# Shaping a minibinder against a DUF309 protein

The starting design is a helical minibinder of 63 residues that lays its first two helices against a largely helical surface of its target, a DUF309 domain-containing protein from a Poribacteria bacterium. All structures and binding effects here are computed rather than measured, so they may be mistaken.

Target sequence: MSTRPSESMDKKAALKKGIQEFNDGDYFECHETLEDVWMIEVGPDRPFYQGLLQLSVGCFHLLNRNYVGAESQWSKAHTKLIAFGDQHLGVELKALTEGILRCQEMLAMVQNGQRKNFDPSIIPHIQYT

Starting binder: MIPREEFLELQRGLKEARRRFRGKDPRKVIALQTQADKLYDAEERGIPFAPEDKAEAKRLIAQ

Predicted structure:
């Protein structure tokens, strides 16, 4: 096992941890993990981390029935993540951003009375390689 | 204009408060998160933080 620079390995490890937390449905924890990275990030990846953490905050709001907050955060997350193309830092963004759109569509139907409940099983998993 | 360091102190305070009430008071965690969302949005846009938003963030942290 080689010695690694702590700065770069901390960000990669935090991204992996945040993704695992998100895919486990631990949206508050995912948000906290990715926020730590975002707070120290000063490069072009800063909006990427912010987009992922905002996606997770949106899911947190949804599960707490704050539908206005969920929609707002998902919209901001989609805008940031679509700017990074189909893949970034090992994350498959095309499927993820399409999943955000489906979540926004279902939430709009809940908010306008066309649906009674949001089905949380449609929340996408983050595919990471 | 709020200095960068003061903005980060407010966000850190909001983060610590969210952690303190996690699993205990979901309405308070949502209110804290909503204020953090507003401060992130203002920072991203490069616009000044409204004095009322700053006061509300401080009020929520102090609870």
């Amino acid at each position: 096992m080689s010695t690694r620079p702590s700065e770069s390995m901390d960000k990669k490890a935090a991204l992996k941890k945040g993704i695992q937390e998100f895919n486990d449905g631990d949206y508050f924890e995912c948000h906290e993990t990715l926020e730590d990275v975002w707070m120290i990030e000063v490069g072009p990846d800063r909006p990427f981390y912010q987009g992922l953490l905002q996606l997770s905050v949106g899911c947190f709001h949804l599960l707490n029935r704050n539908y206005v907050g969920a929609e707002s955060q998902w919209s901001k997350a989609h805008t940031k993540l679509i700017a990074f193309g189909d893949q970034h830092l090992g994350v498959e963004l095309k499927a993820l951003t399409e999943g955000i759109l489906r979540c926004q569509e279902m939430l709009a139907m809940v908010q306008n009375g066309q649906r009674k409940n949001f089905d949380p099983s449609i929340i996408p998993h983050i595919q990471y390689t | 204009m709020i200095p960068r360091e003061e903005f980060l102190e407010l966000q850190r305070g909001l983060k610590e408060a969210r952690r303190r009430f996690r699993g205990k008071d979901p309405r308070k965690v949502i209110a804290l998160q909503t204020q953090a969302d507003k401060l992130y949005d203002a920072e991203e846009r490069g616009i000044p933080f409204a004095p009322e938003d700053k006061a509300e963030a401080k009020r929520l942290i102090a609870q």

Binder helix 1 and the loop after it face an acidic patch, where K15, R18, R19 and R22 form salt bridges with the target's E29, E32, E35 and D36. The binder's R18, R22 and V29 also gather around target F28.

On binder helix 2, I30 rests against target N64, Q33 lies on target V57 and H61, and D37 hydrogen bonds to that same histidine. Binder Y40 leans on target W38 and hydrogen bonds to target E35. Further along, the binder's D41, E43 and E44 pair with the target's K76, R46 and K80, respectively.

Each trial makes replacements in the baseline, the best binder so far, and is judged against it.

## Trial 1: Q11H

Q11H, on helix 1, is predicted to strengthen binding greatly. The glutamine has no lasting partner, whereas the histidine settles against target E35 and M39, so its flat ring probably covers surface that was going unused. Nearby, binder F7 gains contact with target M39 and binder R18 hydrogen bonds to target H31, although binder K15 lets go of target E32. Q11H joins the baseline.

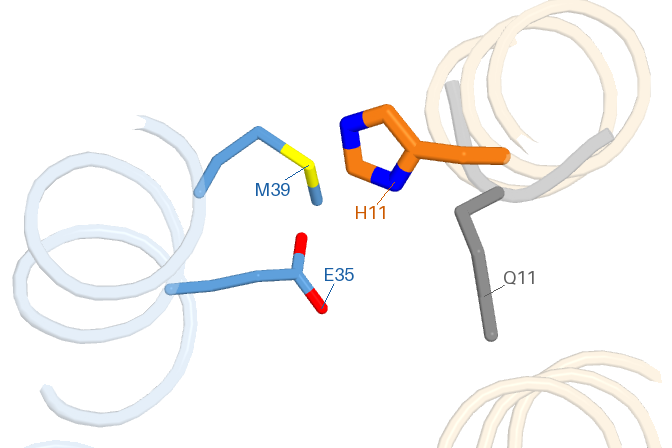
Q11H beside target E35 and M39, with the old side chain in gray, the new one in orange and target residues in blue. Here and below, any dashes link polar atoms that lie close in one sampled model; a bond that most other predictions lack is treated as absent in the text.

## Trial 2: K15E/E44V

K15E/E44V comes out far behind in the prediction. In the baseline, K15 pairs with target E35 and D36, while E44 bonds to target Q50 and K80. The variant cannot be placed reliably on the target, so its contacts are unknown. Charge repulsion at the acidic patch is a plausible cause, but valine also cannot make the polar bonds of E44.

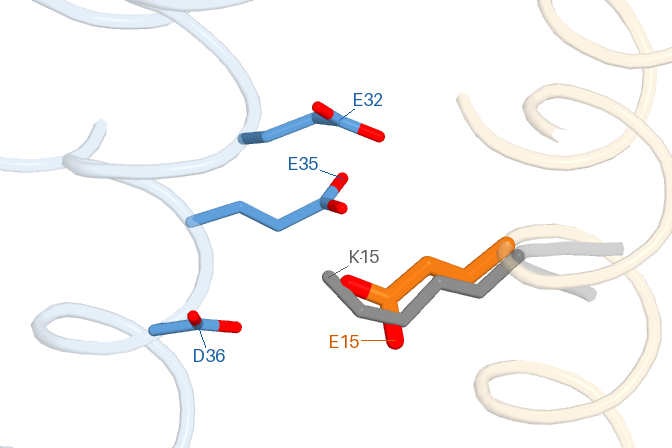
K15E with target E32, E35 and D36.

## Trial 3: R18Y/K58Q

With R18Y/K58Q, computed binding goes down sharply. Binder R18 lies along target F28, hydrogen bonds to target H31 and forms a salt bridge with target E35. The uncharged tyrosine only grazes F28 and H31, and binder R19 loses its bridge to target E32. Position 58, on binder helix 3, has no steady contact before or after, making R18Y the likelier cause.

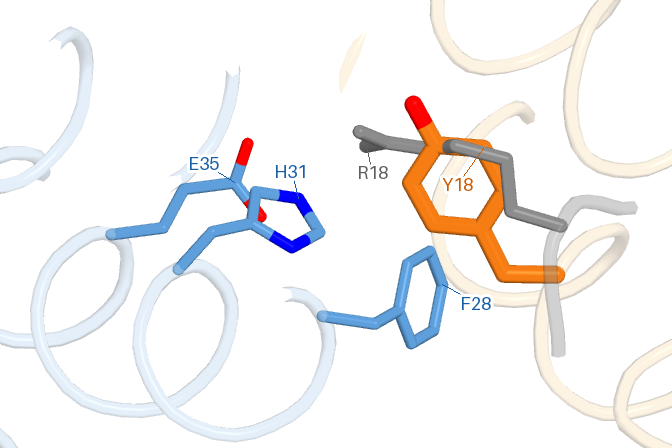
R18Y with target F28, H31 and E35.

## Trial 4: R22F/D37I

R22F/D37I gives a predicted loss. In the binder's loop, phenylalanine still touches target F28 and E29 but cannot keep the arginine's salt bridge to E29. On helix 2, isoleucine stays against target Q73 but lacks the aspartate's hydrogen bond to target H61, from which binder Q33 also withdraws. Both replacements give up a polar bond, and either could be responsible.

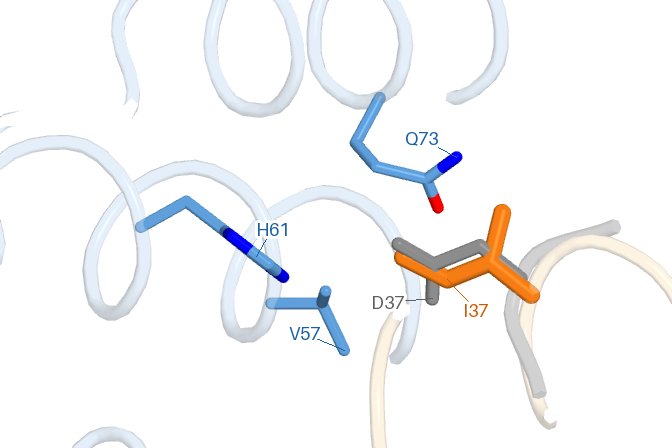
D37I with target V57, H61 and Q73.

## Trial 5: R18Y/R19N

The modelled interface deteriorates markedly with R18Y/R19N. Tyrosine keeps contact with target F28 but loses the bonds to target H31 and E35, and the shorter, neutral asparagine gives up the salt bridge to target E32. Binder K15 also parts from target E35. Helix 1 seems to be left with too little positive charge for the acids it faces.

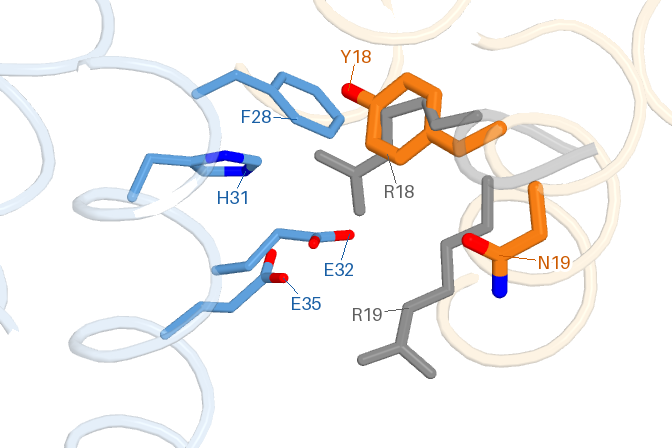
R18Y and R19N with target F28, H31, E32 and E35.

## Trial 6: F7L/E44Q

F7L/E44Q is predicted to weaken binding substantially. The F7 ring on helix 1 covers target W38 and M39, while leucine leaves both and merely brushes target R46. Glutamine at 44 trades the salt bridge with target K80 for a hydrogen bond and loses target Q50.

Binder K15 regains target E32, but binder H11 and R18 lose their contacts with target E35 and H31, respectively. Lost aromatic packing and lost charge may both contribute.

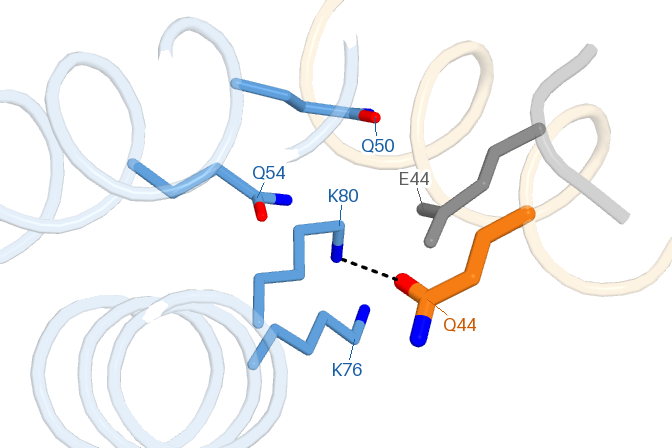
E44Q with target Q50, Q54, K76 and K80.

## Trial 7: D41E/E43A

D41E/E43A, both on helix 2, comes out behind in the prediction. The longer acid at 41 keeps the salt bridge to target K76. Alanine at 43 surrenders the bridge to target R46 and offers nothing in return, and binder K15 loses target E35. The vacancy at 43 may explain the result, though a cost from D41E cannot be excluded.

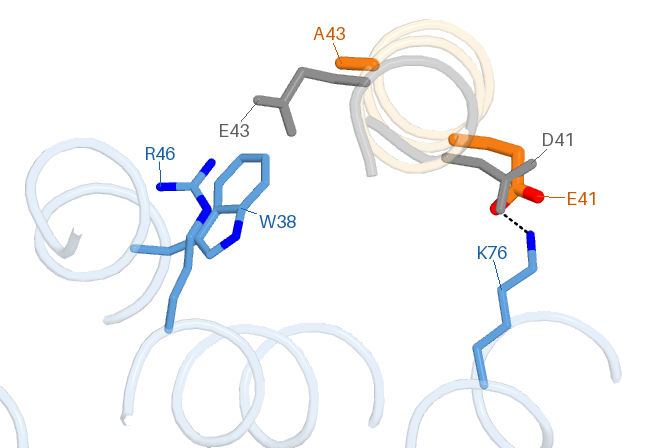
D41E and E43A with target W38, R46 and K76.

## Trial 8: I30V/E43L

With I30V/E43L, the modelled interface improves. Valine at 30 touches the same target residues as isoleucine: F60, N64 and N66. Leucine at 43 gives up the bridge to target R46, as alanine did, but reaches target W38, which binder F7 now leaves.

Nonpolar contact with the tryptophan may more than repay the lost salt bridge, although neither replacement is tested alone. Both join Q11H in the baseline.

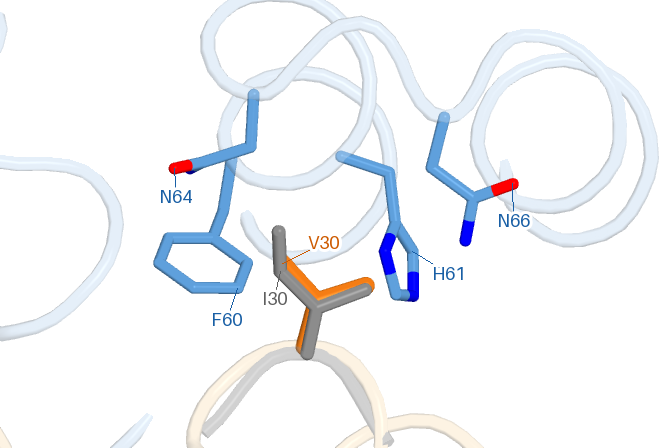
I30V with target F60, H61, N64 and N66.

## Trial 9: R22K/D37E

R22K/D37E lowers computed binding. Both charges are conserved, and so are the partners: lysine still meets target F28 and E29, while glutamate still hydrogen bonds to target H61 and touches target Q73. The contacts do not explain this loss.

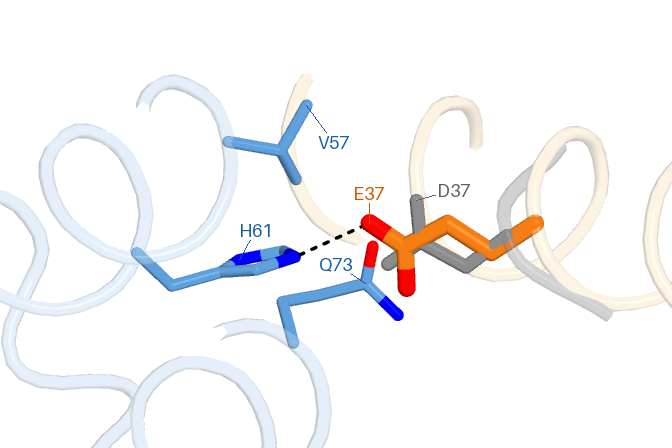
D37E with target V57, H61 and Q73.

## Trial 10: R19T/D37F

R19T/D37F brings a large predicted loss. No dependable bound arrangement emerges, leaving only the old contacts as clues. Threonine cannot reproduce the salt bridge from R19 to target E32, and phenylalanine may be too bulky and nonpolar for the spot D37 occupies by target H61 and Q73.

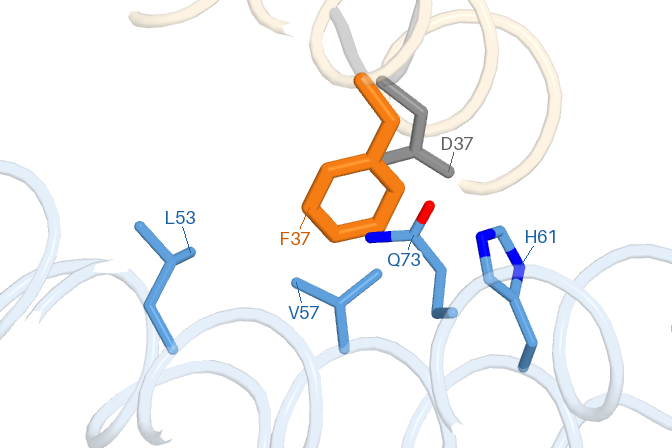
D37F, with the variant laid onto the earlier design's pose, beside target L53, V57, H61 and Q73.

## Trial 11: R19N/V30F

R19N/V30F falls far behind in the prediction, and where it would sit on the target is uncertain. Asparagine removes the charge that pairs with target E32. At 30, a large ring may crowd the site where valine fits against target F60, N64 and N66. The two effects cannot be separated here.

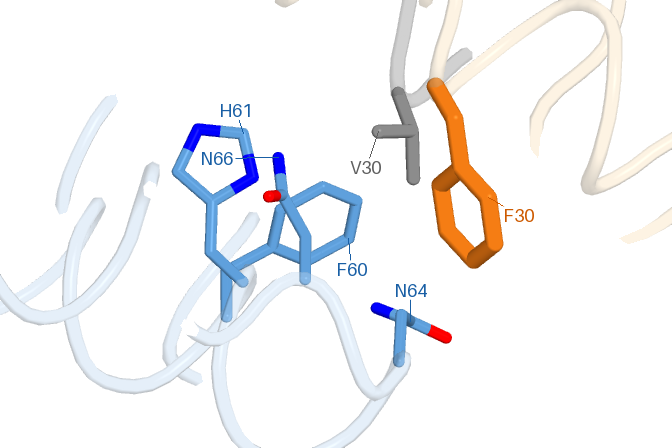
V30F with target F60, H61, N64 and N66.

## Trial 12: R19T/D37Q

For R19T/D37Q, computed binding drops steeply. Threonine hardly reaches target E32, and glutamine stays beside target Q73 without the hydrogen bond to target H61. Binder F7 regains target W38, but binder K15 and R18 lose their bonds to target E35 and H31, respectively. The pair appears to loosen the polar network across both helices.

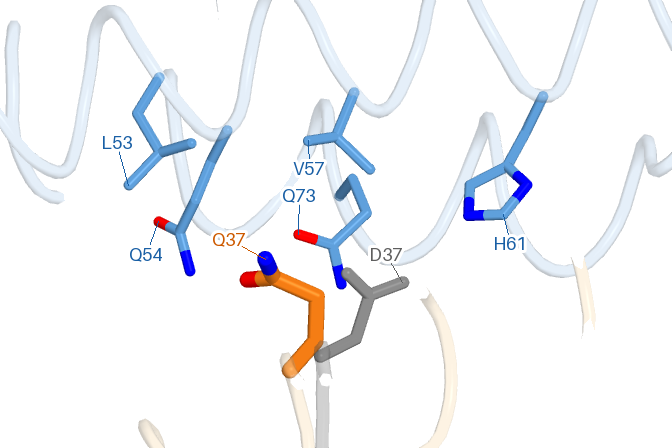
D37Q with target L53, Q54, V57, H61 and Q73.

## Trial 13: R18Y

R18Y alone is predicted to weaken binding greatly. The tyrosine finds aromatic neighbours in target F28 and F60, but forfeits the hydrogen bond to target H31 and the salt bridge to target E35. Binder R22 and V29 both come away from target F28, and binder H11 loses target M39 while gaining a hydrogen bond to target E35.

This isolates a replacement previously seen only in pairs. Arginine probably suits the site because its long stem can lie on a ring while its charged tip reaches polar partners.

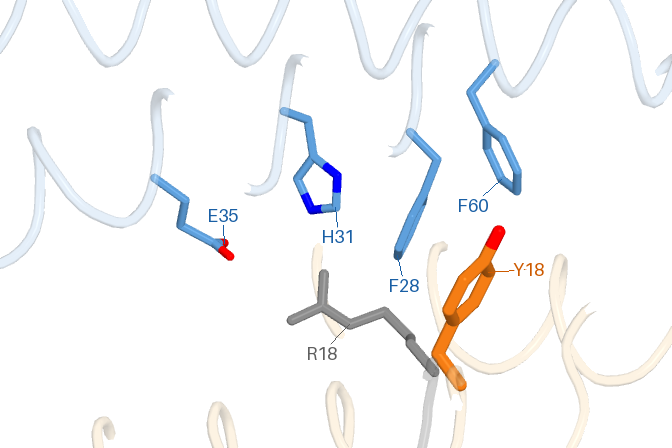
R18Y with target F28, H31, E35 and F60.

## Trial 14: E44W

E44W leaves computed binding about level. The glutamate's bonds to target Q50 and K80 give way to a broad ring resting on target P47 and K80, and binder F7 returns to target W38. New packing seems to offset the lost polar bonds, suggesting that this position can do without a charge. The baseline keeps E44.

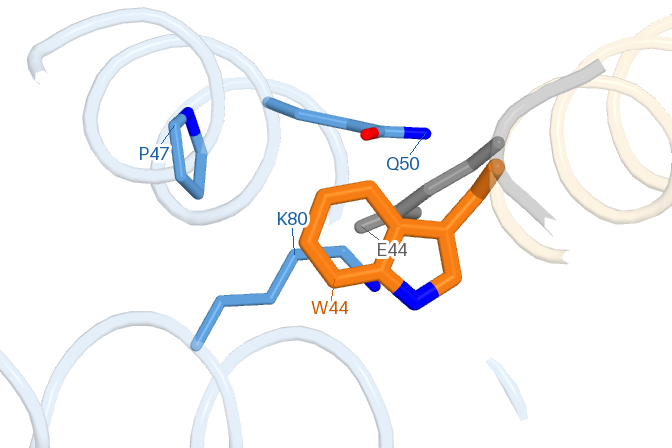
E44W with target P47, Q50 and K80.

## Trial 15: R4L/F7W

With R4L/F7W, the modelled interface deteriorates. Binder R4 only skims target E7, and leucine there finds no steady partner. Tryptophan at binder position 7 sits on target W38, whereas phenylalanine sat on target M39, and binder L43 loses its own contact with W38. The larger ring may be competing with L43, though R4L could share the blame.

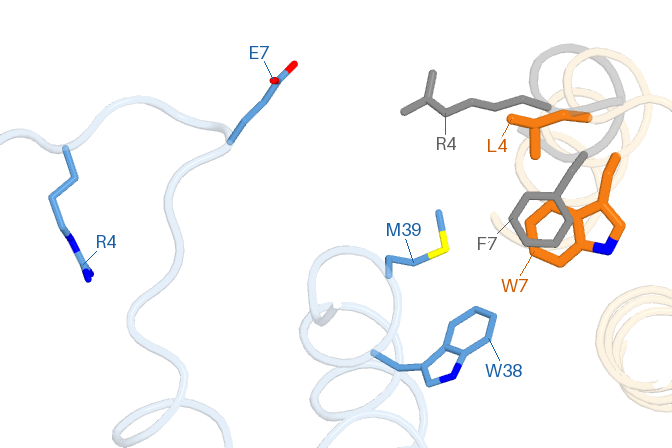
Binder replacements F7W and R4L with the target's R4, E7, W38 and M39.

## Trial 16: D37K/Y40R

D37K/Y40R produces a heavy predicted loss, with no trustworthy placement of the binder. It removes the aspartate that bonds to target H61 and the tyrosine that engages target E35 and W38. It also adds positive charge to helix 2 near target K76, so repulsion may compound the loss of those contacts.

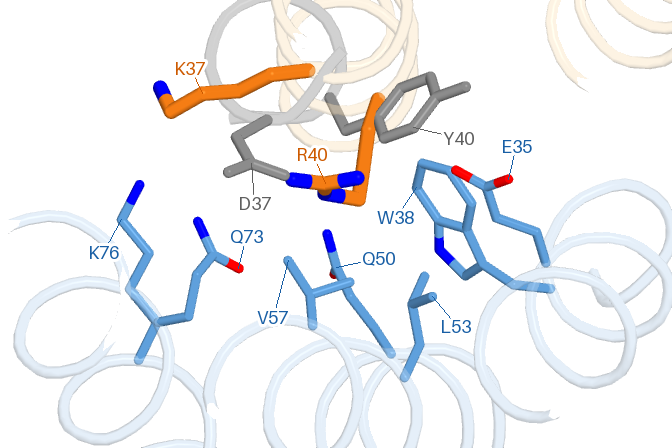
Y40R and D37K with target E35, W38, Q50, L53, V57, Q73 and K76.

## Trial 17: R4Q/P26I

R4Q/P26I comes out roughly even in the prediction. Glutamine drops the faint contact between binder R4 and target E7. At the start of helix 2, isoleucine lies against target F60 and N64, where proline scarcely reached N64. Binder V29 loses target F60, however, so contact may simply pass from one side chain to another. Neither replacement is kept.

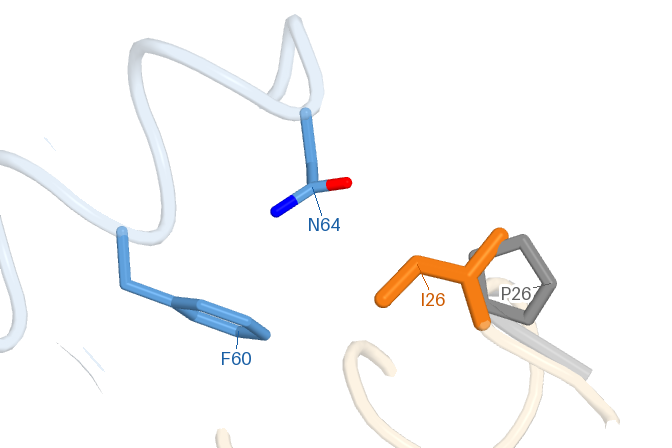
P26I with target F60 and N64.

## Trial 18: L8A/V30A

L8A/V30A sends computed binding far down. On helix 1, L8 has only glancing contact with the target's R4 and M39, and alanine has no steady contact at all. At 30, valine's fit against target F60, N64 and N66 dwindles to light touches. Underfilling that site is the more visible explanation, but L8A may matter too.

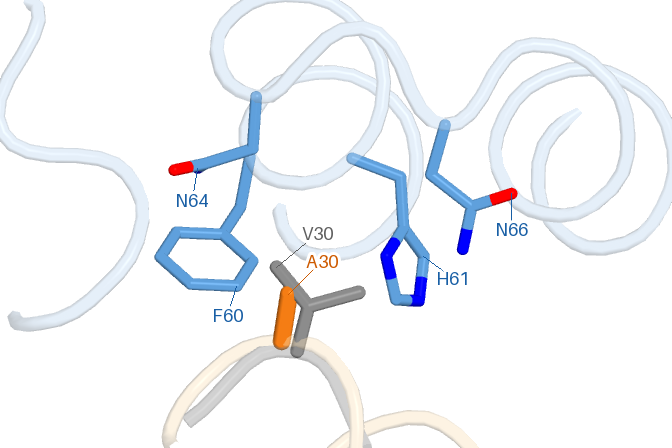
V30A with target F60, H61, N64 and N66.

## Trial 19: R19A/Q33L

R19A/Q33L yields a predicted gain. Alanine abandons the salt bridge to target E32. Leucine, in the middle of helix 2, loses the glutamine's hydrogen bond to target H31 and its contact with target H61, but stays against target H31, V57 and F60, a largely nonpolar setting that plausibly suits it better.

Binder R18 now lies against target H31 and picks up target E32, perhaps covering for R19. Meanwhile, the binder's D37, D41 and E44 lose their respective bonds to the target's H61, K76 and K80. Neither replacement can be credited alone, and both are kept.

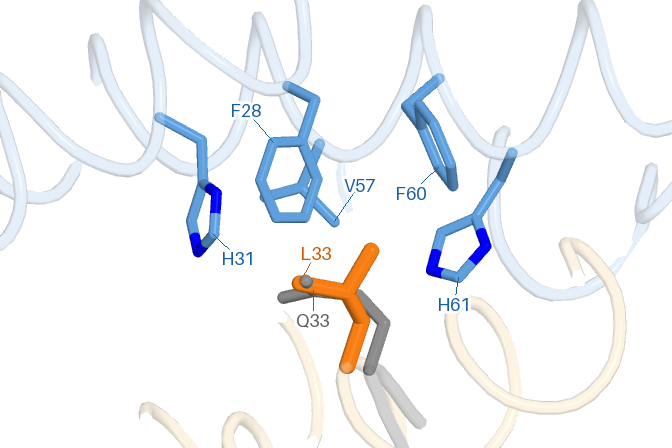
Q33L with target F28, H31, V57, F60 and H61.

## The final design: Q11H/R19A/I30V/Q33L/E43L

The best design overall carries Q11H/R19A/I30V/Q33L/E43L. It comes out far ahead of the start in the prediction, and its interface is modelled with confidence.

Final binder: MIPREEFLELHRGLKEARARFRGKDPRKVVALLTQADKLYDALERGIPFAPEDKAEAKRLIAQ

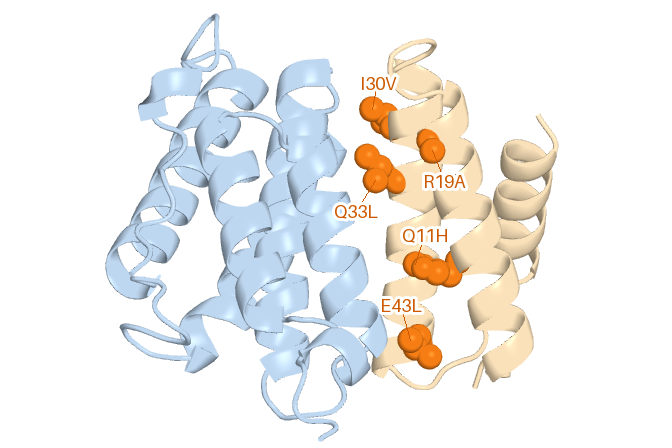
The whole final complex, with the target in pale blue, the binder in pale orange and side chains that differ from the start as orange spheres.

## What this target wants from a binder

The predictions favor positive charge opposite the target's E29, E32, E35 and D36, supplied by binder K15, R18 and R22. The evidence is cleanest for R18, where tyrosine alone causes a large predicted loss. Binder R19 can be spared, at least as alanine alongside Q33L.

They also favor covering the target's E35, W38 and M39 with rings and nonpolar side chains. Histidine at binder position 11 gives the clearest predicted gain, and F7, Y40 and L43 complete the patch. Around target V57 and F60, the preference is for medium aliphatic side chains, with binder V29, V30 and L33 in the best design. Binder position 37 fares best as aspartate, which ends up bonded to target Q54, Q73 and K76, while position 44 accepts glutamate or tryptophan.

In the binder, the predictions argue against reversing the charge at 15 or 37, exchanging F7 for leucine or tryptophan, and placing alanine or phenylalanine at 30, arginine at 40 or alanine at 43. These warnings, like the preference for D37, rest on paired replacements, so they are less certain than the lessons of H11 and R18.